# Mutating a nanobody against rhamnogalacturonan endolyase

The target is rhamnogalacturonan endolyase from Lamiales: MDEREERGDSALFVEIDNGIVKITLSNPAGMITSIWYKNITNVLEYRLVEGRRGYYDIMWGKPDRNVSYFDRLECQSIRIVGETDDQVEVSFTRTWHQFLDGEVPLNIDKRYIVLRGLSGFYSYANLEHMAGWPDLNIYEARIAFKLHQDMIARTVGACGPSEVVGSFVV

The starting nanobody, numbered sequentially along its chain: QVQLVESGGGLVQVGGSLRLSCVVSGSDFDPYILGWYRQAPGKRREMVADIFYYGYTNYAGSVKGRFTISRDNAKKTSYLQMNNVKPEDTGVYYCRLVDRDEYWGQGTQVTVSS

Predicted structure:
Amino acid sequence: MDEREERGDSALFVEIDNGIVKITLSNPAGMITSIWYKNITNVLEYRLVEGRRGYYDIMWGKPDRNVSYFDRLECQSIRIVGETDDQVEVSFTRTWHQFLDGEVPLNIDKRYIVLRGLSGFYSYANLEHMAGWPDLNIYEARIAFKLHQDMIARTVGACGPSEVVGSFVV
Amino acid sequence: QVQLVESGGGLVQVGGSLRLSCVVSGSDFDPYILGWYRQAPGKRREMVADIFYYGYTNYAGSVKGRFTISRDNAKKTSYLQMNNVKPEDTGVYYCRLVDRDEYWGQGTQVTVSS
């Protein structure tokens, strides 16, 4: 029996669940499409299209042009970096090519790490500028979480680095 | 079906002031970058100012200190306050929005007269 993750070329997402938090990630772009806490409802705004719920982005420009660009760091490939009883680490990558318009001239490696027993997950993005690539200005780099409005609340207290900060009053 | 509607253009005397507005409407977009570009006859369209969702701004060197861009995120509106205008500020001013895609308004004419 094929698992949804093992049929990734036909699956629209990758699911990582430690029994406390469950995240889903678009395949192969690596966008965060849902976050479930203790099997309660998805805290992201699920009525938005999947690419606009949870994502890294960069606002950037070229030094010799007065134009600003926006890149959501959509990736091209996925790899399971490690899978043990205590953790899962997934890598989403994008390689920049000089003939790709509109993409920030950086290689991207987005990581998502879920640990046993924690009520959250870790994520980071490695960005690499190779020798000979065009110069760039990075104006802003973010990770965005679009929260479901009915679920928005400010969490007060100590949140560990592995916890998902998914509630804000806006 | 994103729409950008500029307003506030017109005739202004050298040294005067003018305020442009751009209202963005539609669904399924995030207005991460709002901006103003201008085009004088026979010239390429050039950036005037950009403002990012959380307030970071960029200005063309020719307008720094004279023009101010601002935005109201609740109203999905950007404003360009043009002070101490000069003849070289004459042109069609276009509102720009960047989400994943780039969107433009129809433009509003600004004419600086002496």

Every structure and binding outcome here is a computed prediction, not a measurement.

1. Tyr53Asp trades an aromatic ring in the nanobody's CDR2 for a small acid. The starting design has no reliable placement on the target, so the tyrosine's contacts are unknown. The mutation is predicted to be harmful. The mutant's placement is also uncertain, leaving no contacts to explain why.

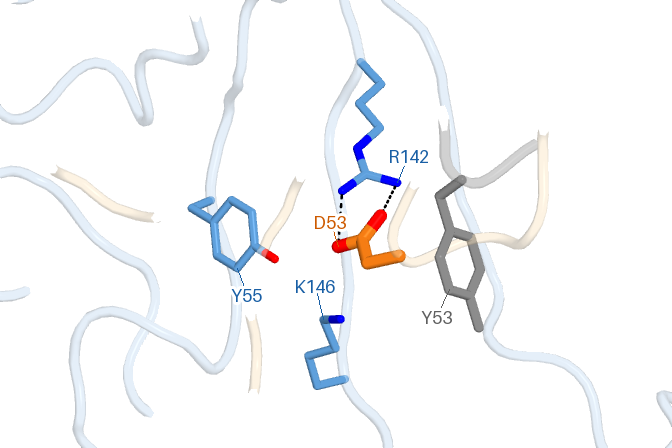
Tyr53Asp with target Tyr55, Arg142 and Lys146; in the close-ups, the old side chain is gray, the new one orange and the target's residues blue. Here and below, any dashes link polar atoms that lie close in one sampled model; the description keeps to bonds found in a majority of the models.

2. Asp50His replaces a CDR2 acid, whose partners are likewise unknown, with a larger, mostly neutral ring. This is predicted to be harmful, and the nanobody still has no settled position.

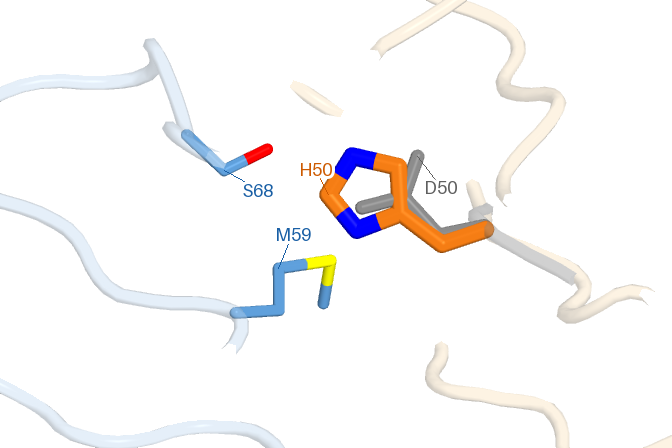
Asp50His with target Met59 and Ser68, the old binder overlaid on the new pose.

3. Phe52Leu, also in CDR2 of the starting design, keeps a hydrophobic side chain but removes its ring. The prediction is a harmful change. Lost packing surface could be responsible, though neither model is dependable enough to show it.

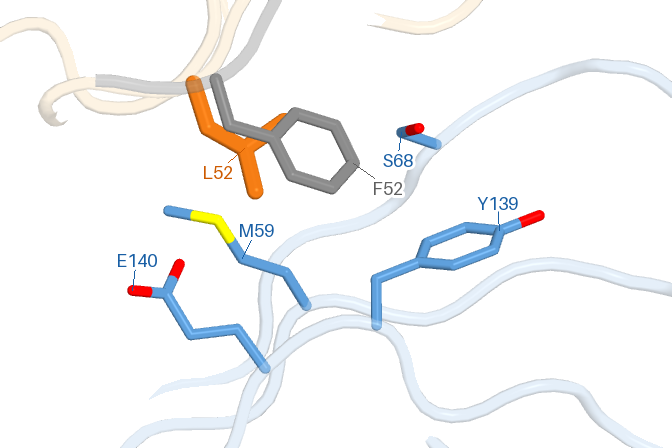
Phe52Leu with target Met59, Ser68, Tyr139 and Glu140.

4. Asp30Leu exchanges a CDR1 charge with no established partner for a hydrophobic group of similar shape. It is predicted to be harmful, and the binding arrangement remains unresolved.

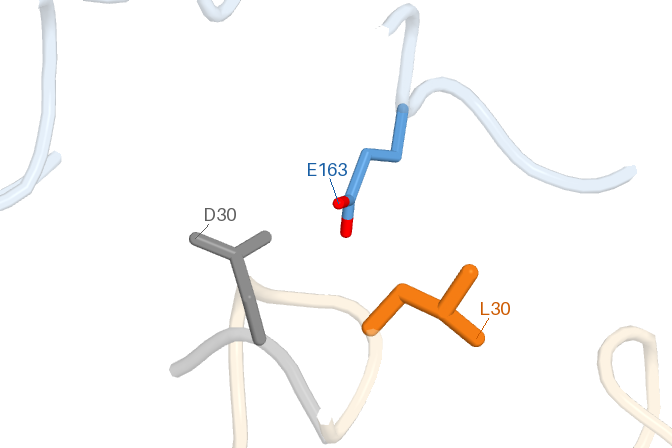
Asp30Leu with target Glu163, the old binder overlaid on the new pose.

5. Arg96Lys keeps a positive charge in CDR3, where contacts are so far undefined. The swap is predicted to be harmful. Lysine has less reach and fewer hydrogen-bond donors, but the uncertain models cannot show whether that matters.

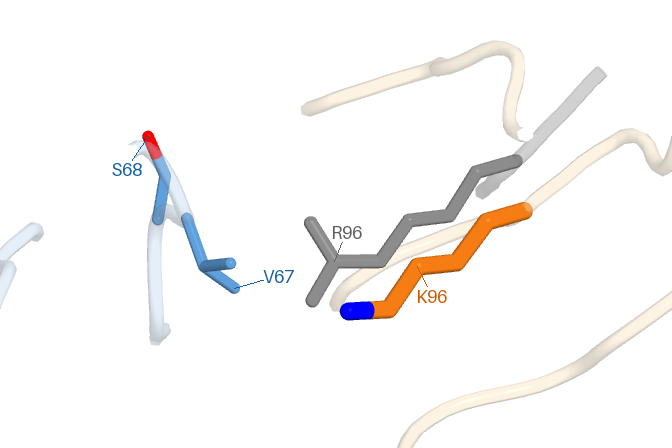
Arg96Lys with target Val67 and Ser68.

6. Asp30Tyr puts a large aromatic side chain in place of the CDR1 acid. Like leucine, it is predicted to be harmful and yields no trustworthy complex. Both mutations remove a negative charge, which may be the shared cost.

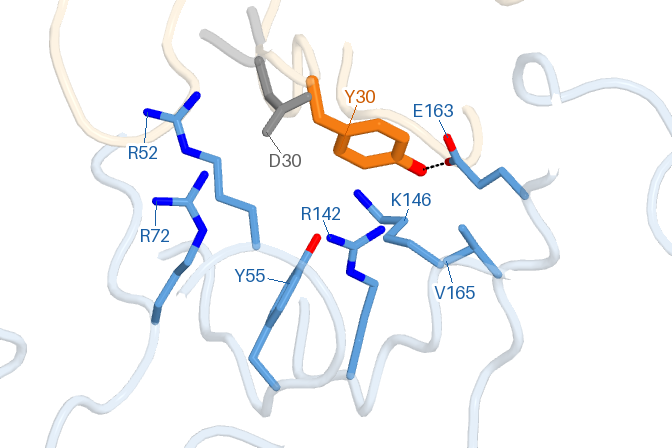
Asp30Tyr with target Arg52, Tyr55, Arg72, Arg142, Lys146, Glu163 and Val165.

7. Ile33Asn turns a hydrophobic CDR1 residue, its contacts still unknown, into a polar one. The computed effect is harmful, with no reliable interface to account for it.

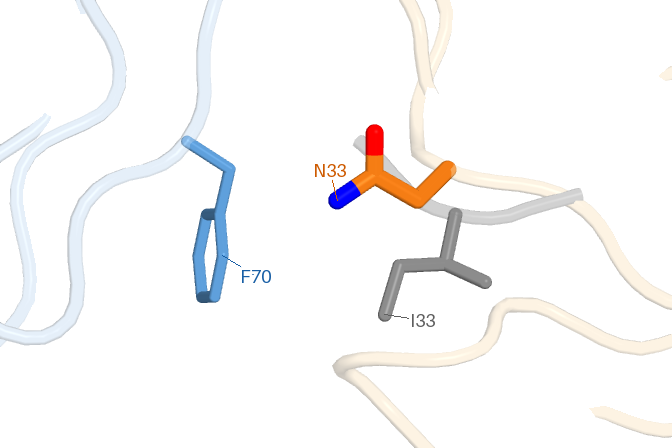
Ile33Asn with target Phe70, the old binder overlaid on the new pose.

8. Val98Ala trims a CDR3 side chain with no assignable contacts down to a methyl group. This is predicted to be helpful, and the mutant becomes the best design so far. The nanobody now has a credible position, with Ala98 just grazing target Ser68 and Phe70. Such light contact suggests that the gain comes from making room, perhaps letting the surrounding loops settle against the target.

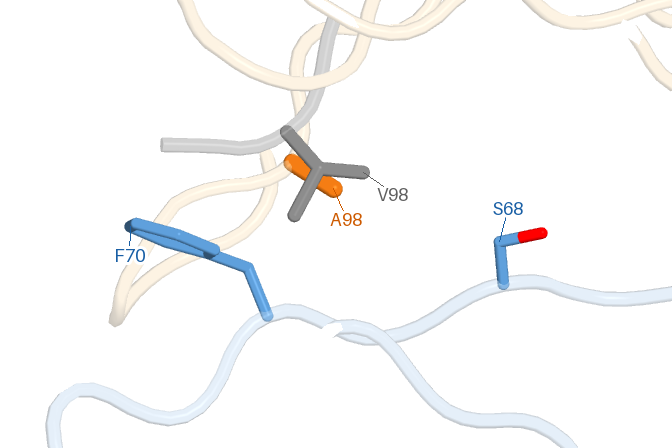
Val98Ala with target Ser68 and Phe70.

9. Phe52Val, made with Ala98 in place, shrinks a CDR2 ring that rests against target Met59, Ser68, Tyr139 and Glu140. It is predicted to be very harmful, and the defined placement is lost. Together with the leucine result, this suggests that smaller aliphatic groups cannot cover the patch as a broad, flat ring does.

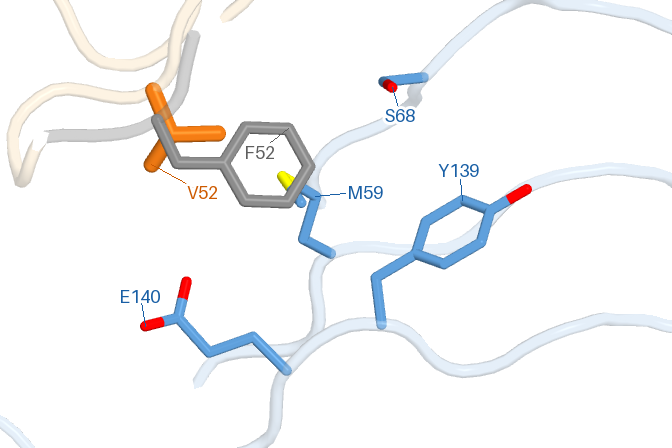
Phe52Val with target Met59, Ser68, Tyr139 and Glu140.

10. Tyr56Arg replaces a CDR2 ring lying against target Tyr139 with a long, positively charged side chain. Here the mutation is predicted to be very harmful. The mutant cannot be placed with confidence, so this version of the nanobody may depend on the packing between the two tyrosines.

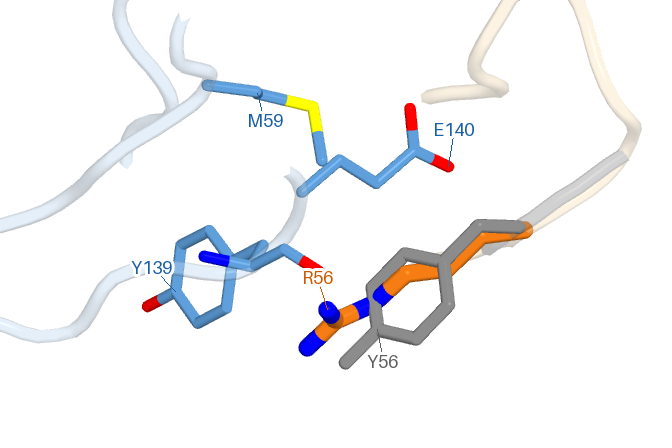
Tyr56Arg with target Met59, Tyr139 and Glu140.

11. Asp30Glu lengthens by one carbon the CDR1 acid that forms a salt bridge with target Lys146. The predicted effect is very harmful, and the interface becomes uncertain. Leucine and tyrosine dropped the charge while glutamate keeps it, so the position seems to need both the charge and aspartate's short reach.

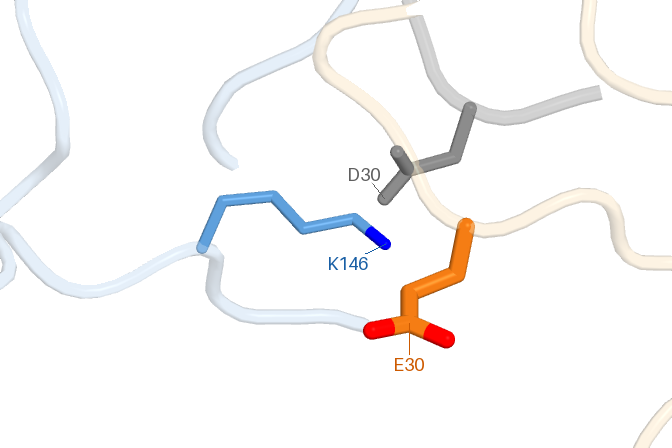
Asp30Glu with target Lys146.

12. Arg96Glu reverses the charge of a CDR3 residue that hydrogen-bonds to the backbone of target Ser68. This is predicted to be very harmful, leaving no dependable complex. Glutamate cannot donate a hydrogen bond to a backbone carbonyl. Since lysine also fared poorly, arginine's length and guanidinium group probably matter beyond its charge.

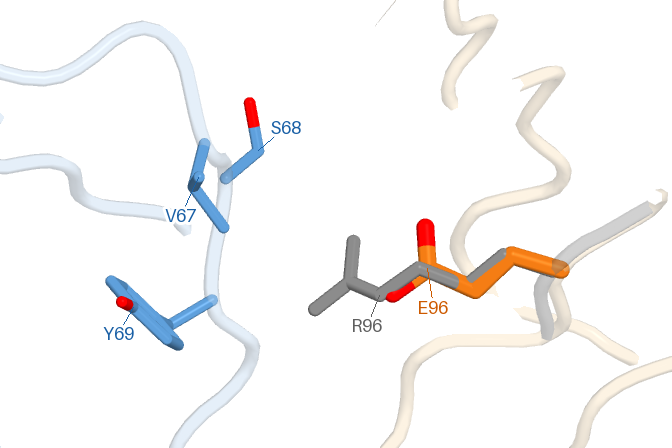
Arg96Glu with target Val67, Ser68 and Tyr69, the mutant overlaid on the earlier design's pose.

13. Phe29Asn puts a small amide in CDR1 where a ring lies against target Arg52. The mutation is predicted to be harmful, and the placement again becomes unclear. An aromatic face suits arginine's flat, charged tip and aliphatic stem, and asparagine probably offers too little surface to substitute.

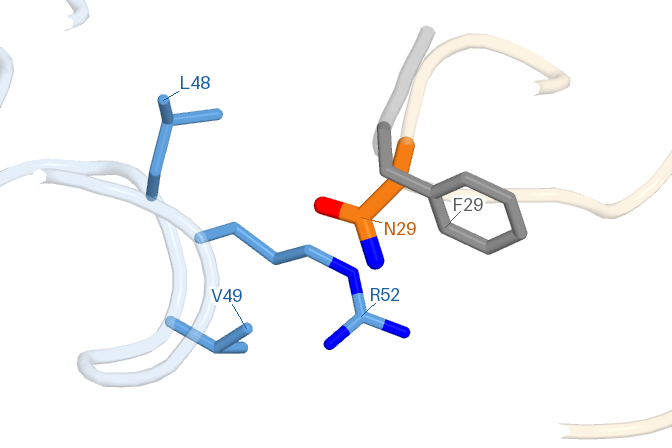
Phe29Asn with target Leu48, Val49 and Arg52.

14. Ile33Leu moves a branch point in the CDR1 side chain nestled among target Met59, Ser68, Tyr69 and Phe70. Conservative as it looks, the swap is predicted to be very harmful, and no convincing arrangement survives. With asparagine also unfavorable, the site appears to need isoleucine's shape as well as its hydrophobicity.

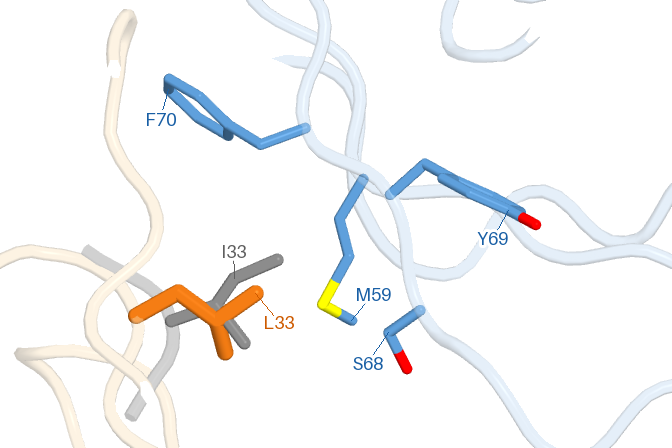
Ile33Leu with target Met59, Ser68, Tyr69 and Phe70.

15. Tyr32Pro replaces a CDR1 residue that packs against target Met59, Phe70 and Arg142 and hydrogen-bonds to Glu140 and Arg142. It is predicted to be very helpful, and the best design so far now carries Val98Ala + Tyr32Pro. Proline keeps only the packing with Met59 and Phe70. However, nanobody Tyr53 now leans on target Arg142 and hydrogen-bonds through its backbone to Glu140, while nanobody Tyr37 bonds to the backbone of target Asn66. The nanobody's Asn58 loses its hydrogen bond to target Ser68, and its Asp99 loses a salt bridge to target Arg72. Proline may stiffen CDR1 and free space for a closer overall fit.

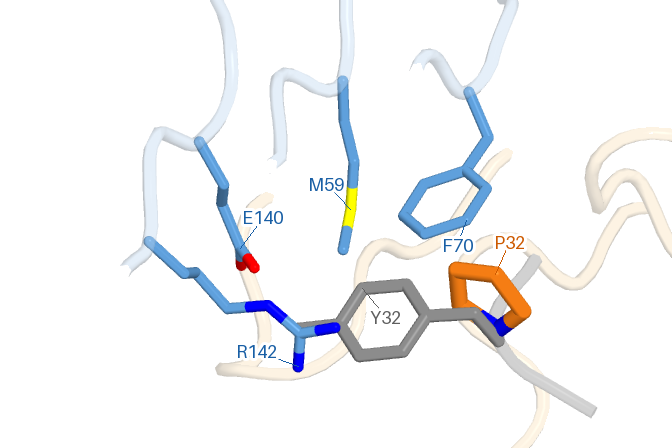
Tyr32Pro with target Met59, Phe70, Glu140 and Arg142.

16. Tyr56Arg returns, now with Pro32 present and the CDR2 tyrosine still resting on target Tyr139. This time it is predicted to be helpful, and it is kept. Arginine preserves the packing and adds a hydrogen bond to the backbone of Tyr139, which may outweigh losses elsewhere: Pro32 no longer packs against target Met59, and the new hydrogen bonds from nanobody Tyr37 and Tyr53 disappear. Only position 32 distinguishes this mutant from mutant 10, so proline probably sets up a fit that arginine can use.

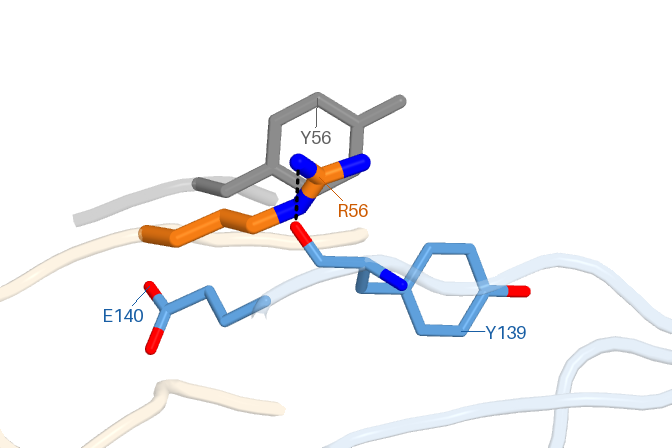
Tyr56Arg with target Tyr139 and Glu140.

The best design overall is Tyr32Pro + Tyr56Arg + Val98Ala, with a confidently modelled interface and far better predicted binding than the start: QVQLVESGGGLVQVGGSLRLSCVVSGSDFDPPILGWYRQAPGKRREMVADIFYYGRTNYAGSVKGRFTISRDNAKKTSYLQMNNVKPEDTGVYYCRLADRDEYWGQGTQVTVSS

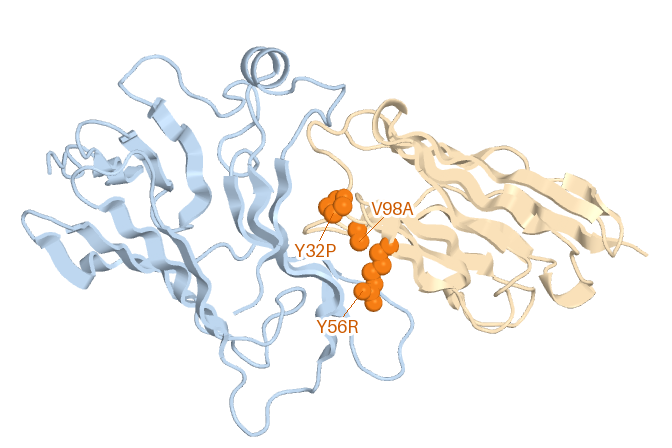
The final complex, with the target pale blue, the nanobody pale orange and the mutated side chains as orange spheres.

What does this target want from a binder? The predictions favor close packing on the strand surface formed by its Met59, Tyr69, Phe70 and Tyr139. On the nanobody, that means isoleucine at 33, an aromatic ring at 52 and a compact proline at 32, with a small alanine at 98.

Around that core, they favor precisely placed partners for the target's loops. Nanobody Asp30 pairs with target Lys146, Phe29 lies against target Arg52, and Asp50 and Arg96 both hydrogen-bond to target Ser68. Arginine at 56 reaches the backbone of target Tyr139, but is favored only alongside Pro32. Tyr53 is also preferred over an acid.

The final model has further contacts that no mutant tested: nanobody Asp99 and Arg100 form salt bridges with target Arg52 and Glu74, respectively, Tyr54 meets target Arg142 and Glu163, and framework Met47 packs against target Asn66.

The predictions argue against shrinking the rings at 29 and 52, altering the charges at 30, 50 and 96, or assuming that look-alike swaps are safe: Asp30Glu, Ile33Leu and Arg96Lys are all computed to be harmful.